# Nanobody variants against a Pseudomonas tetratricopeptide repeat protein

Target, a tetratricopeptide repeat protein from Pseudomonas (possibly a single domain): SCAAGARAQLTFLRQAADLPDSAELKSRLAADAGDDEAAYQLAVQQLARQQYEAALDGLLKLFLRNRGYQDDLPRKTLVQVFDLLGNDHPLVTAYRRKLYQALY

Starting nanobody, numbered sequentially along the chain: EVQLQASGGGLVQPGGSLRLSCAASGIIFPDYFLSWYRQAPGKQREVVATIIGGGSTKYQDSVEGRFTISRDMAKNTVYLQMNSLKPEDTAVYFCNALYLRDLSVDYWGQGTQVTVSS

Modelled complex:
């Protein structure tokens, strides 16, 4: 629903407010593509701006590279985004398929 | 119901070896992302090794070449062979099964203590 989506979006906005800005995070990733903290924090900044496809892509790659980052945070965040968008959303369908293909 | 039981921990000298076992019931291994995690005192839990439904494996950089994850379908058991152990490997080790069809569903075994000291 609109109200549930608005509350979830506010959660990402609050998380992003405590994090480095996207420019700093992109600079860190350019210097070290394996910087898991920067990868995750950039995804949160992207979610705060409703850039869902970019965020899902970064979260999937981080999950596959380091599933245990911050006690499985990439996976938990992927689930939160799927719940936010809903099972009928084209991005959810696409990224669930990518996950199955990557895990088999 | 799903149950995971980890065992095989103990005290070992640096350079020694241990094999951890995780007996599972209620799951079919190819449907799960199977992992060993570890947690040292005061530190956040971290993934050490993973084996996926197709059999591919992945390791944390600090253990690659020393640790080997494997599974035995007939015994429904996941193993972690730990060679060339270092004091830095001291931790409680946990097995985890993450359901491939629903990433909100995972199961944890009770931990088994591994202590590496001279």
């Amino acid at each position: 629903s609109c109200a549930a989506g608005a509350r979830a979006q506010l959660t990402f906005l609050r998380q992003a407010a405590d994090l480095p800005d996207s420019a700093e995070l992109k600079s860190r990733l350019a210097a070290d593509a394996g910087d898991d903290e920067a990868a995750y924090q950039l995804a949160v900044q992207q979610l705060a701006r409703q850039q869902y496809e970019a965020a899902l892509d970064g979260l999937l790659k981080l999950f596959l590279r380091n599933r245990g980052y911050q006690d499985d945070l990439p996976r938990k965040t992927l689930v939160q985004v799927f719940d936010l968008l809903g099972n009928d959303h084209p991005l959810v369908t696409a990224y669930r398929r990518k996950l199955y293909q990557a895990l088999y | 119901e799903v149950q995971l039981q980890a065992s095989g921990g103990g005290l070992v000298q640096p350079g020694g070896s241990l094999r951890l076992s995780c007996a599972a019931s209620g799951i079919i291994f190819p449907d799960y992302f199977l992992s060993w995690y570890r947690q040292a005192p005061g530190k956040q839990r971290e993934v050490v090794a993973t084996i996926i439904g197709g059999g591919s494996t992945k390791y944390q950089d600090s253990v690659e070449g020393r640790f080997t994850i494997s599974r035995d379908m007939a015994k429904n058991t996941v193993y972690l062979q730990m060679n060339s152990l270092k004091p830095e490997d001291t931790a409680v080790y946990f097995c985890n099964a993450l359901y491939l069809r629903d990433l909100s569903v995972d199961y944890w075994g009770q931990g088994t203590q591994v202590t590496v000291s001279s």

All structures and effects described here were computed by comparing predicted interfaces, and none was measured.

## 1. Leu103Ser

Leu103Ser, in CDR3, scored far below the starting design. The binder's leucine had rested against the target's helical residues Arg75 and Leu99, with a backbone hydrogen bond to Arg75. With serine, the complex could not be modelled reliably, suggesting that this large nonpolar side chain anchored the loop.

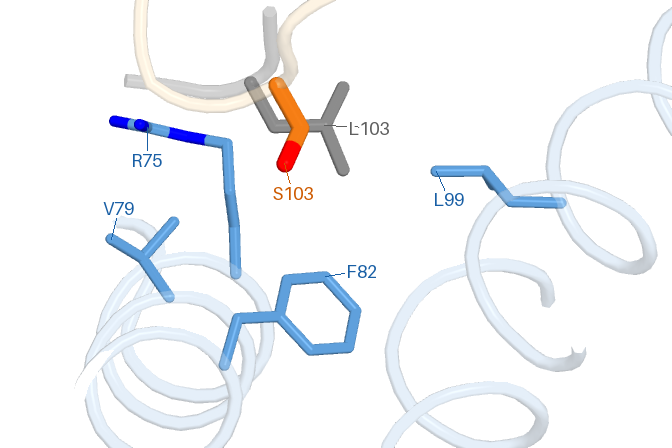
Leu103Ser beside target Arg75, Val79, Phe82 and Leu99, with the old side chain gray, the new one orange and target residues blue. Throughout, dashed lines are the polar contacts of just the one model drawn; the discussion ignores those that don't recur across predictions.

## 2. Pro30Ser

Pro30Ser, in CDR1, was predicted to be neutral. Proline had only grazed target Tyr104, and the backbone hydrogen bond that serine made to it brought no evident gain. The starting design remained the running best.

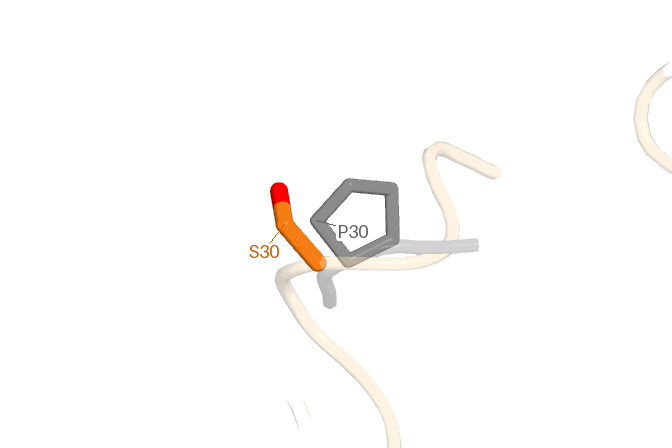
Pro30Ser, with no target residue near enough to be drawn.

## 3. Pro30Ser, Phe33Leu, Leu100Ile

Combining Pro30Ser, Phe33Leu (CDR1) and Leu100Ile (CDR3) greatly improved the modelled interface. Leu33 gave up phenylalanine's contact with target Phe63 but stayed against target Arg67 and Leu103. Ile100 added target Tyr100 to its existing partners, Leu103 and Tyr104, while Ser30 remained peripheral. Since Pro30Ser alone had been neutral, a better fit of one or both aliphatic residues was the likelier cause. All three mutations were carried forward in the new running best.

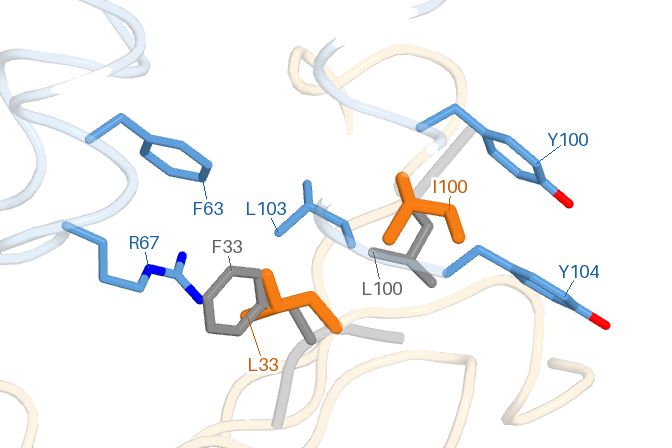
Phe33Leu and Leu100Ile with target Phe63, Arg67, Tyr100, Leu103 and Tyr104.

## 4. Ile52Ala, Leu98Phe, Ser104Ile

The variant with Ile52Ala (CDR2), Leu98Phe and Ser104Ile (both CDR3) underperformed the running best in silico by a wide margin. Ala52 touched target Tyr104 instead of Leu103, Phe98 reached beyond target Arg75 to Phe63 and Leu103, and Ile104 added a backbone hydrogen bond to Arg75. However, binder Tyr37 lost hold of target Asp72, and binder Lys58 of the target Arg65 backbone. The added bulk may have displaced the nanobody, though no mutation was isolated.

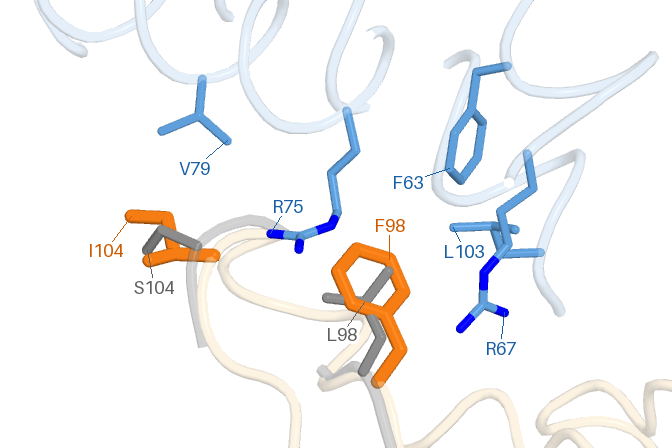
Leu98Phe and Ser104Ile with target Phe63, Arg67, Arg75, Val79 and Leu103.

## 5. Leu33Tyr

Leu33Tyr was predicted to be strongly deleterious. Tyrosine retained target Arg67 and Leu103 and reached Phe63, as phenylalanine had, but the backbone hydrogen bond between binder Gly53 and target Leu103 disappeared. The ring may have held CDR2 away from the target, consistent with the earlier gain when leucine replaced an aromatic residue here.

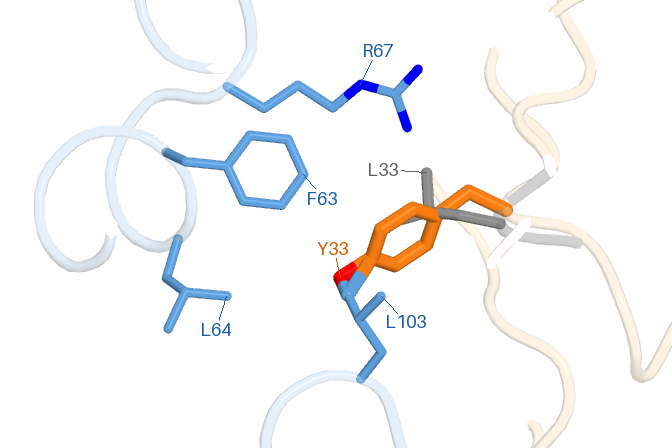
Leu33Tyr with target Phe63, Leu64, Arg67 and Leu103.

## 6. Lys58Gln, Leu98Arg, Arg101Leu

With Lys58Gln (CDR2), Leu98Arg and Arg101Leu (CDR3), the design scored far below the running best. No dependable binding geometry emerged. Previously, Lys58 had hydrogen-bonded to the backbone of target Leu64 and Arg65, Leu98 had lain against target Arg75, and Arg101 against target Tyr100. A positive charge beside Arg75 was one plausible, unproven cause.

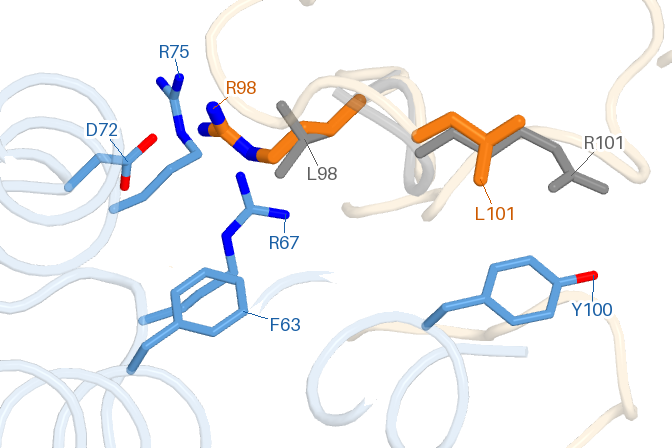
Arg101Leu and Leu98Arg laid onto the earlier design's pose, near target Arg67, Arg75 and Tyr100.

## 7. Asn96Lys, Leu98Trp, Asp102Trp

The modelled interface deteriorated sharply with Asn96Lys, Leu98Trp and Asp102Trp, all in CDR3. Lys96 formed a salt bridge with target Asp72 but sat near the like-charged Arg75. Trp98 spread onto target Phe63 and Leu103, whereas Trp102 forfeited aspartate's salt bridge to target Arg96. Binder Ser35 and Tyr37 also lost their hydrogen bonds to target Arg67, suggesting crowding around that arginine.

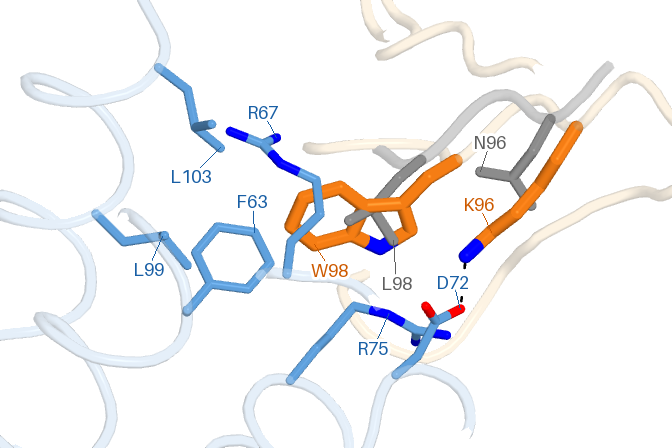
Leu98Trp and Asn96Lys with target Phe63, Arg67, Asp72, Arg75 and Leu103.

## 8. Arg101Ser

Arg101Ser scored level with the running best and was not retained. Arginine had leaned on target Tyr100, whereas serine merely brushed it, and binder Ile100 also lost contact with that ring. These contacts apparently contributed little.

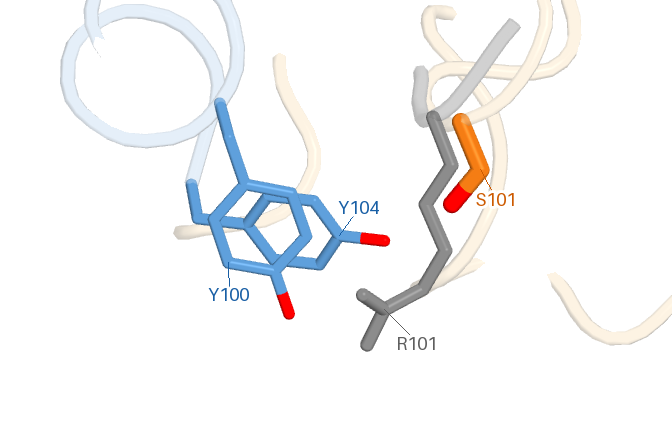
Arg101Ser with target Tyr100 and Tyr104.

## 9. Gly53Ser, Leu98Asp, Leu103Ser

Together, Gly53Ser (CDR2), Leu98Asp and Leu103Ser were predicted to weaken binding greatly. The nanobody could not be placed with confidence. Both leucines flanking target Arg75 had become polar, and the glycine bonded to the target Leu103 backbone had gained a side chain. Leu103Ser had been similarly damaging in the starting design and may have sufficed here.

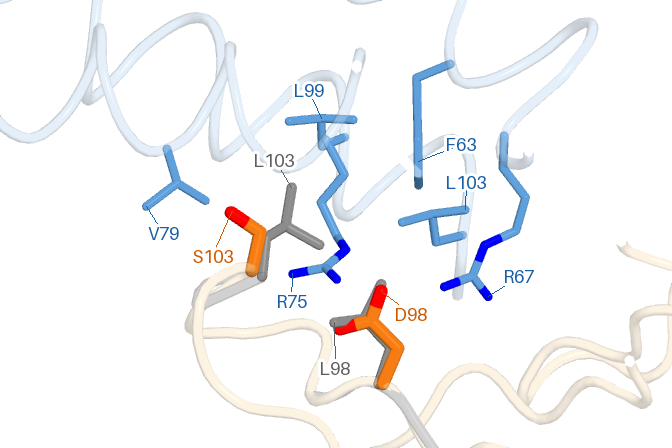
Leu103Ser and Leu98Asp laid onto the earlier design's pose, near target Phe63, Arg67, Arg75 and Leu99.

## 10. Ser35Tyr, Gly53Arg, Arg101Lys

Ser35Tyr (CDR1), Gly53Arg and Arg101Lys together underperformed markedly in silico. Tyr35 pressed against target Arg67 without serine's hydrogen bond, and binder Leu33 lost contact with that arginine. Arg53 traded the backbone bond to target Leu103 for hydrogen bonding and packing with Tyr104. Lys101 preserved the contact with target Tyr100, making the two enlarged residues the likelier culprits.

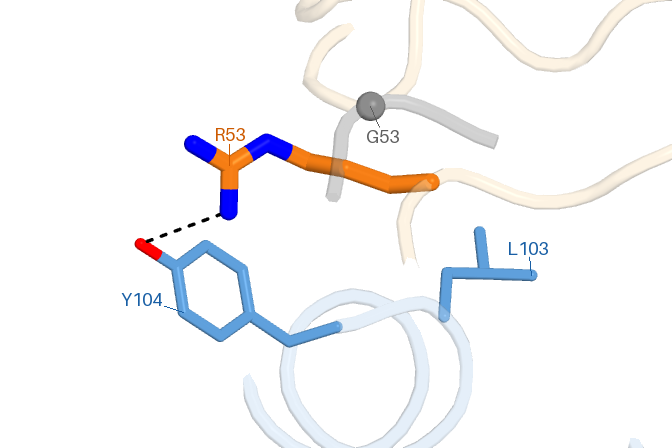
Gly53Arg with target Leu103 and Tyr104.

## 11. Leu33Glu, Ile100Met, Asp102Thr

The combination of Leu33Glu, Ile100Met and Asp102Thr was predicted to bind more weakly than the running best. Glu33 gained a salt bridge to target Arg67 but left target Leu103, and Met100 no longer reached target Tyr100. Thr102 replaced the salt bridge to target Arg96 with a backbone hydrogen bond. The new charge pair apparently did not offset the combined losses.

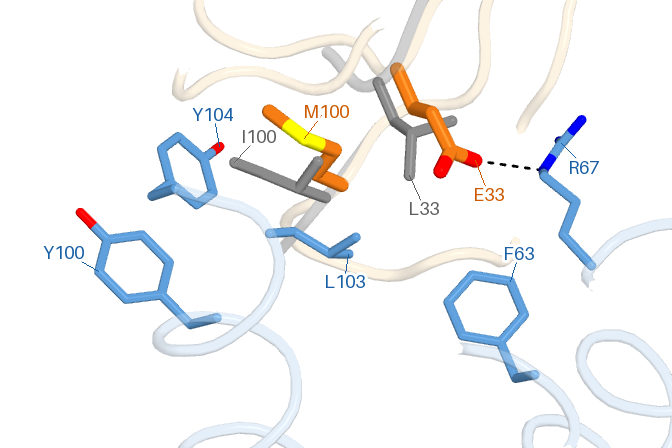
Leu33Glu and Ile100Met with target Arg67, Tyr100, Leu103 and Tyr104.

## 12. Asp106Thr

Asp106Thr, in CDR3, was predicted to be beneficial. Aspartate had formed a salt bridge with target Arg75 while lying close to the negatively charged target Asp72. Threonine made only glancing contact with Arg75, and binder Ile100 lost its packing against target Tyr104. Relief of charge repulsion probably outweighed these losses. This variant became the running best.

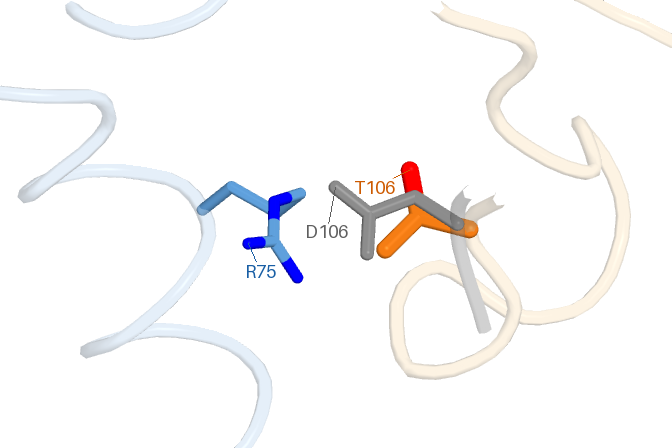
Asp106Thr with target Arg75.

## 13. Ile28Thr

Ile28Thr, in CDR1, left the modelled interface essentially unchanged and was not kept. Neither side chain made a persistent contact with the target, which probably explained the indifference.

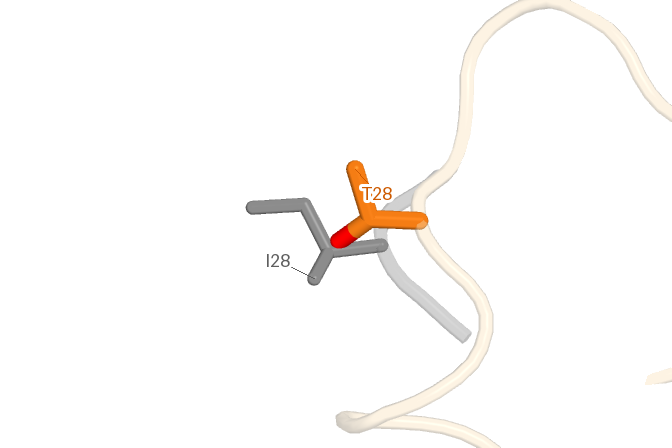
Ile28Thr, with no target residue within drawing range.

## 14. Ser35Thr, Gly53Leu, Gly54Pro

The variant carrying Ser35Thr, Gly53Leu and Gly54Pro (CDR2) scored below the running best. Thr35 preserved the hydrogen bond to target Arg67. Leu53 and Pro54 both settled against target Tyr104, but the backbone bond from position 53 to target Leu103 was lost. Replacing both glycines may have restricted the loop conformation that this bond required.

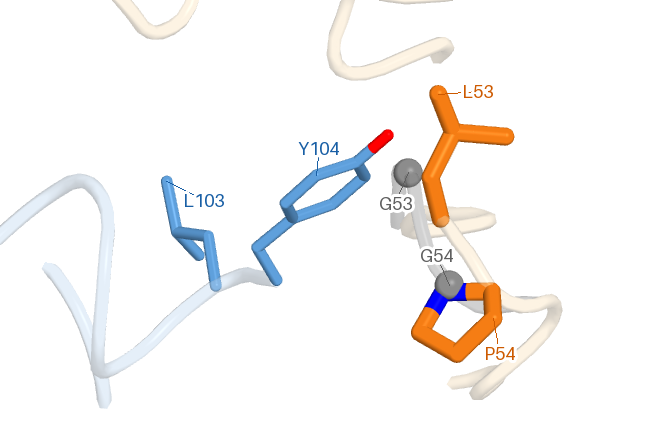
Gly53Leu and Gly54Pro with target Leu103 and Tyr104.

## 15. Ser30Phe, Gly53Ala, Leu98Tyr

Ser30Phe, Gly53Ala and Leu98Tyr were jointly predicted to be highly deleterious. Phe30 remained peripheral, and Ala53 kept the backbone bond to target Leu103. Tyr98 hydrogen-bonded to target Asp72 and Arg75 but gave up leucine's packing against Phe63 and Arg67. As in the variant containing Trp98, binder Ser35 and Tyr37 lost their bonds to Arg67, implicating the large ring without isolating it.

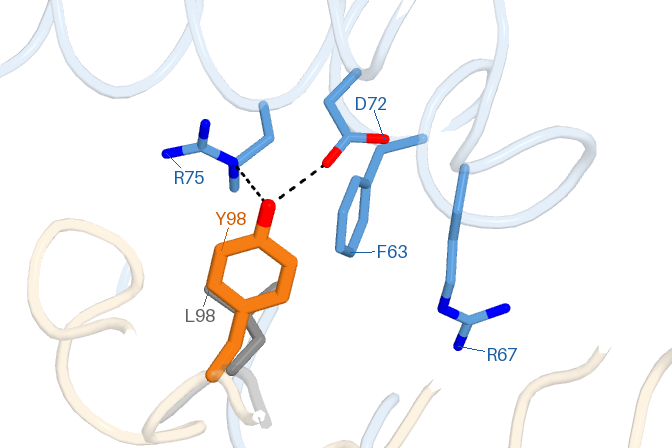
Leu98Tyr with target Phe63, Arg67, Asp72 and Arg75.

## 16. Ile100Tyr

Ile100Tyr underperformed the running best in silico. The new ring retained isoleucine's contacts with target Tyr100 and Leu103 and added Tyr104, so the contacts did not explain the decline.

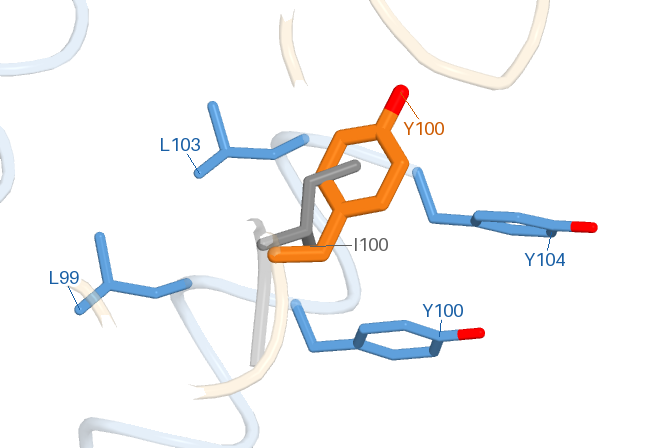
Ile100Tyr with target Leu99, Tyr100, Leu103 and Tyr104.

## 17. Ile52Pro, Ile100Thr, Leu103Gln

With Ile52Pro, Ile100Thr and Leu103Gln, the modelled interface deteriorated severely. Pro52 largely withdrew from target Leu103, and the adjacent Gly53 lost its backbone bond. Thr100 and Gln103 kept their predecessors' partners, and Gln103 added a hydrogen bond to target Arg96. Polar groups against nonpolar surface, a distorted CDR2, or both could have been responsible.

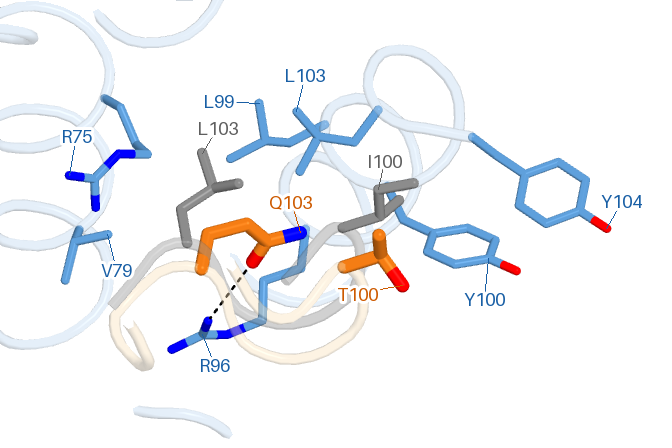
Leu103Gln and Ile100Thr with target Arg75, Arg96, Leu99, Tyr100 and Leu103.

## 18. Ile52Met, Lys58Tyr, Leu103Asp

The set Ile52Met, Lys58Tyr and Leu103Asp scored far below the running best. No credible docking arrangement was found. The mutations altered the contact with target Leu103, removed the amine bonded to the target Leu64 and Arg65 backbone, and put a charge where leucine had met target Leu99. The last resembled the earlier polar replacements at binder position 103, although its share was unknown.

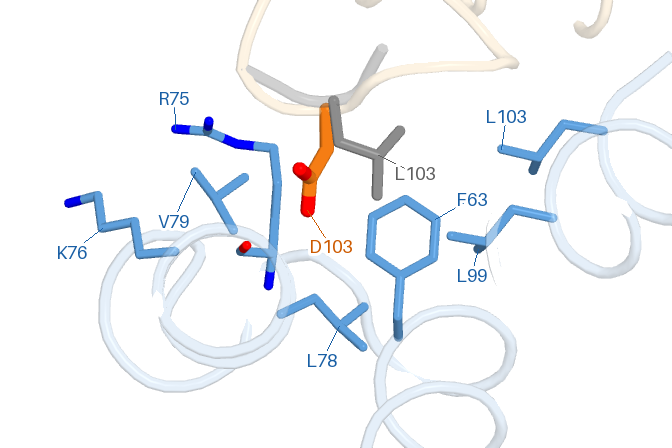
Leu103Asp laid onto the earlier design's pose, near target Arg75, Leu78, Val79 and Leu99.

## Final design and target preferences

The best design overall was variant 12, carrying Pro30Ser, Phe33Leu, Leu100Ile and Asp106Thr. It had a confidently modelled interface and was predicted to bind much more tightly than the starting nanobody.

Final sequence: EVQLQASGGGLVQPGGSLRLSCAASGIIFSDYLLSWYRQAPGKQREVVATIIGGGSTKYQDSVEGRFTISRDMAKNTVYLQMNSLKPEDTAVYFCNALYIRDLSVTYWGQGTQVTVSS

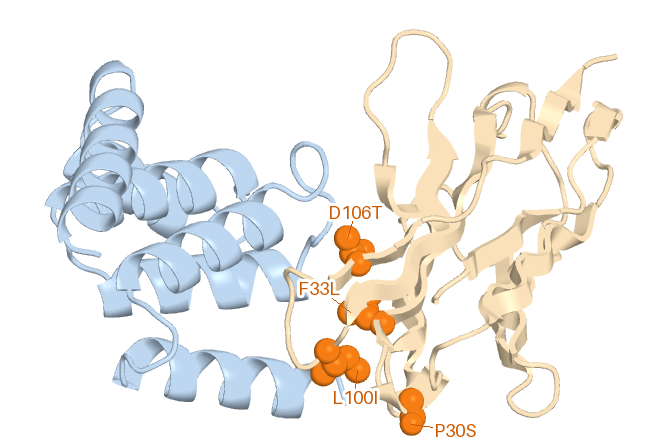
The final complex, with the target pale blue, the binder pale orange and side chains differing from the start as orange spheres.

The predictions favored medium-sized aliphatic side chains against the target's helices: binder Leu33, Ile52 and Ile100 around target Leu103, binder Leu98 among target Phe63, Arg67 and Arg75, and binder Leu103 against target Arg75 and Leu99. Polar contacts held the target's loop. Binder Ser35, Tyr37 and Asn96 hydrogen-bonded to Arg67, framework Arg45 paired with Asp71, and Lys58 bound the backbone at Leu64 and Arg65. Binder Gly53 supplied a backbone bond to target Leu103, while positions 28, 30 and 101 tolerated the substitutions tested singly.

Single mutations argued against tyrosine at binder positions 33 and 100, serine at 103, and an acidic residue at 106, near target Asp72. Combined variants suggested, less firmly, avoiding aromatic or charged residues at 98, other polar residues at 103, and bulk at 35 or 53. Overall, the predictions favored compact nonpolar packing that left the hydrogen bonds to target Arg67 and the target Leu103 backbone intact.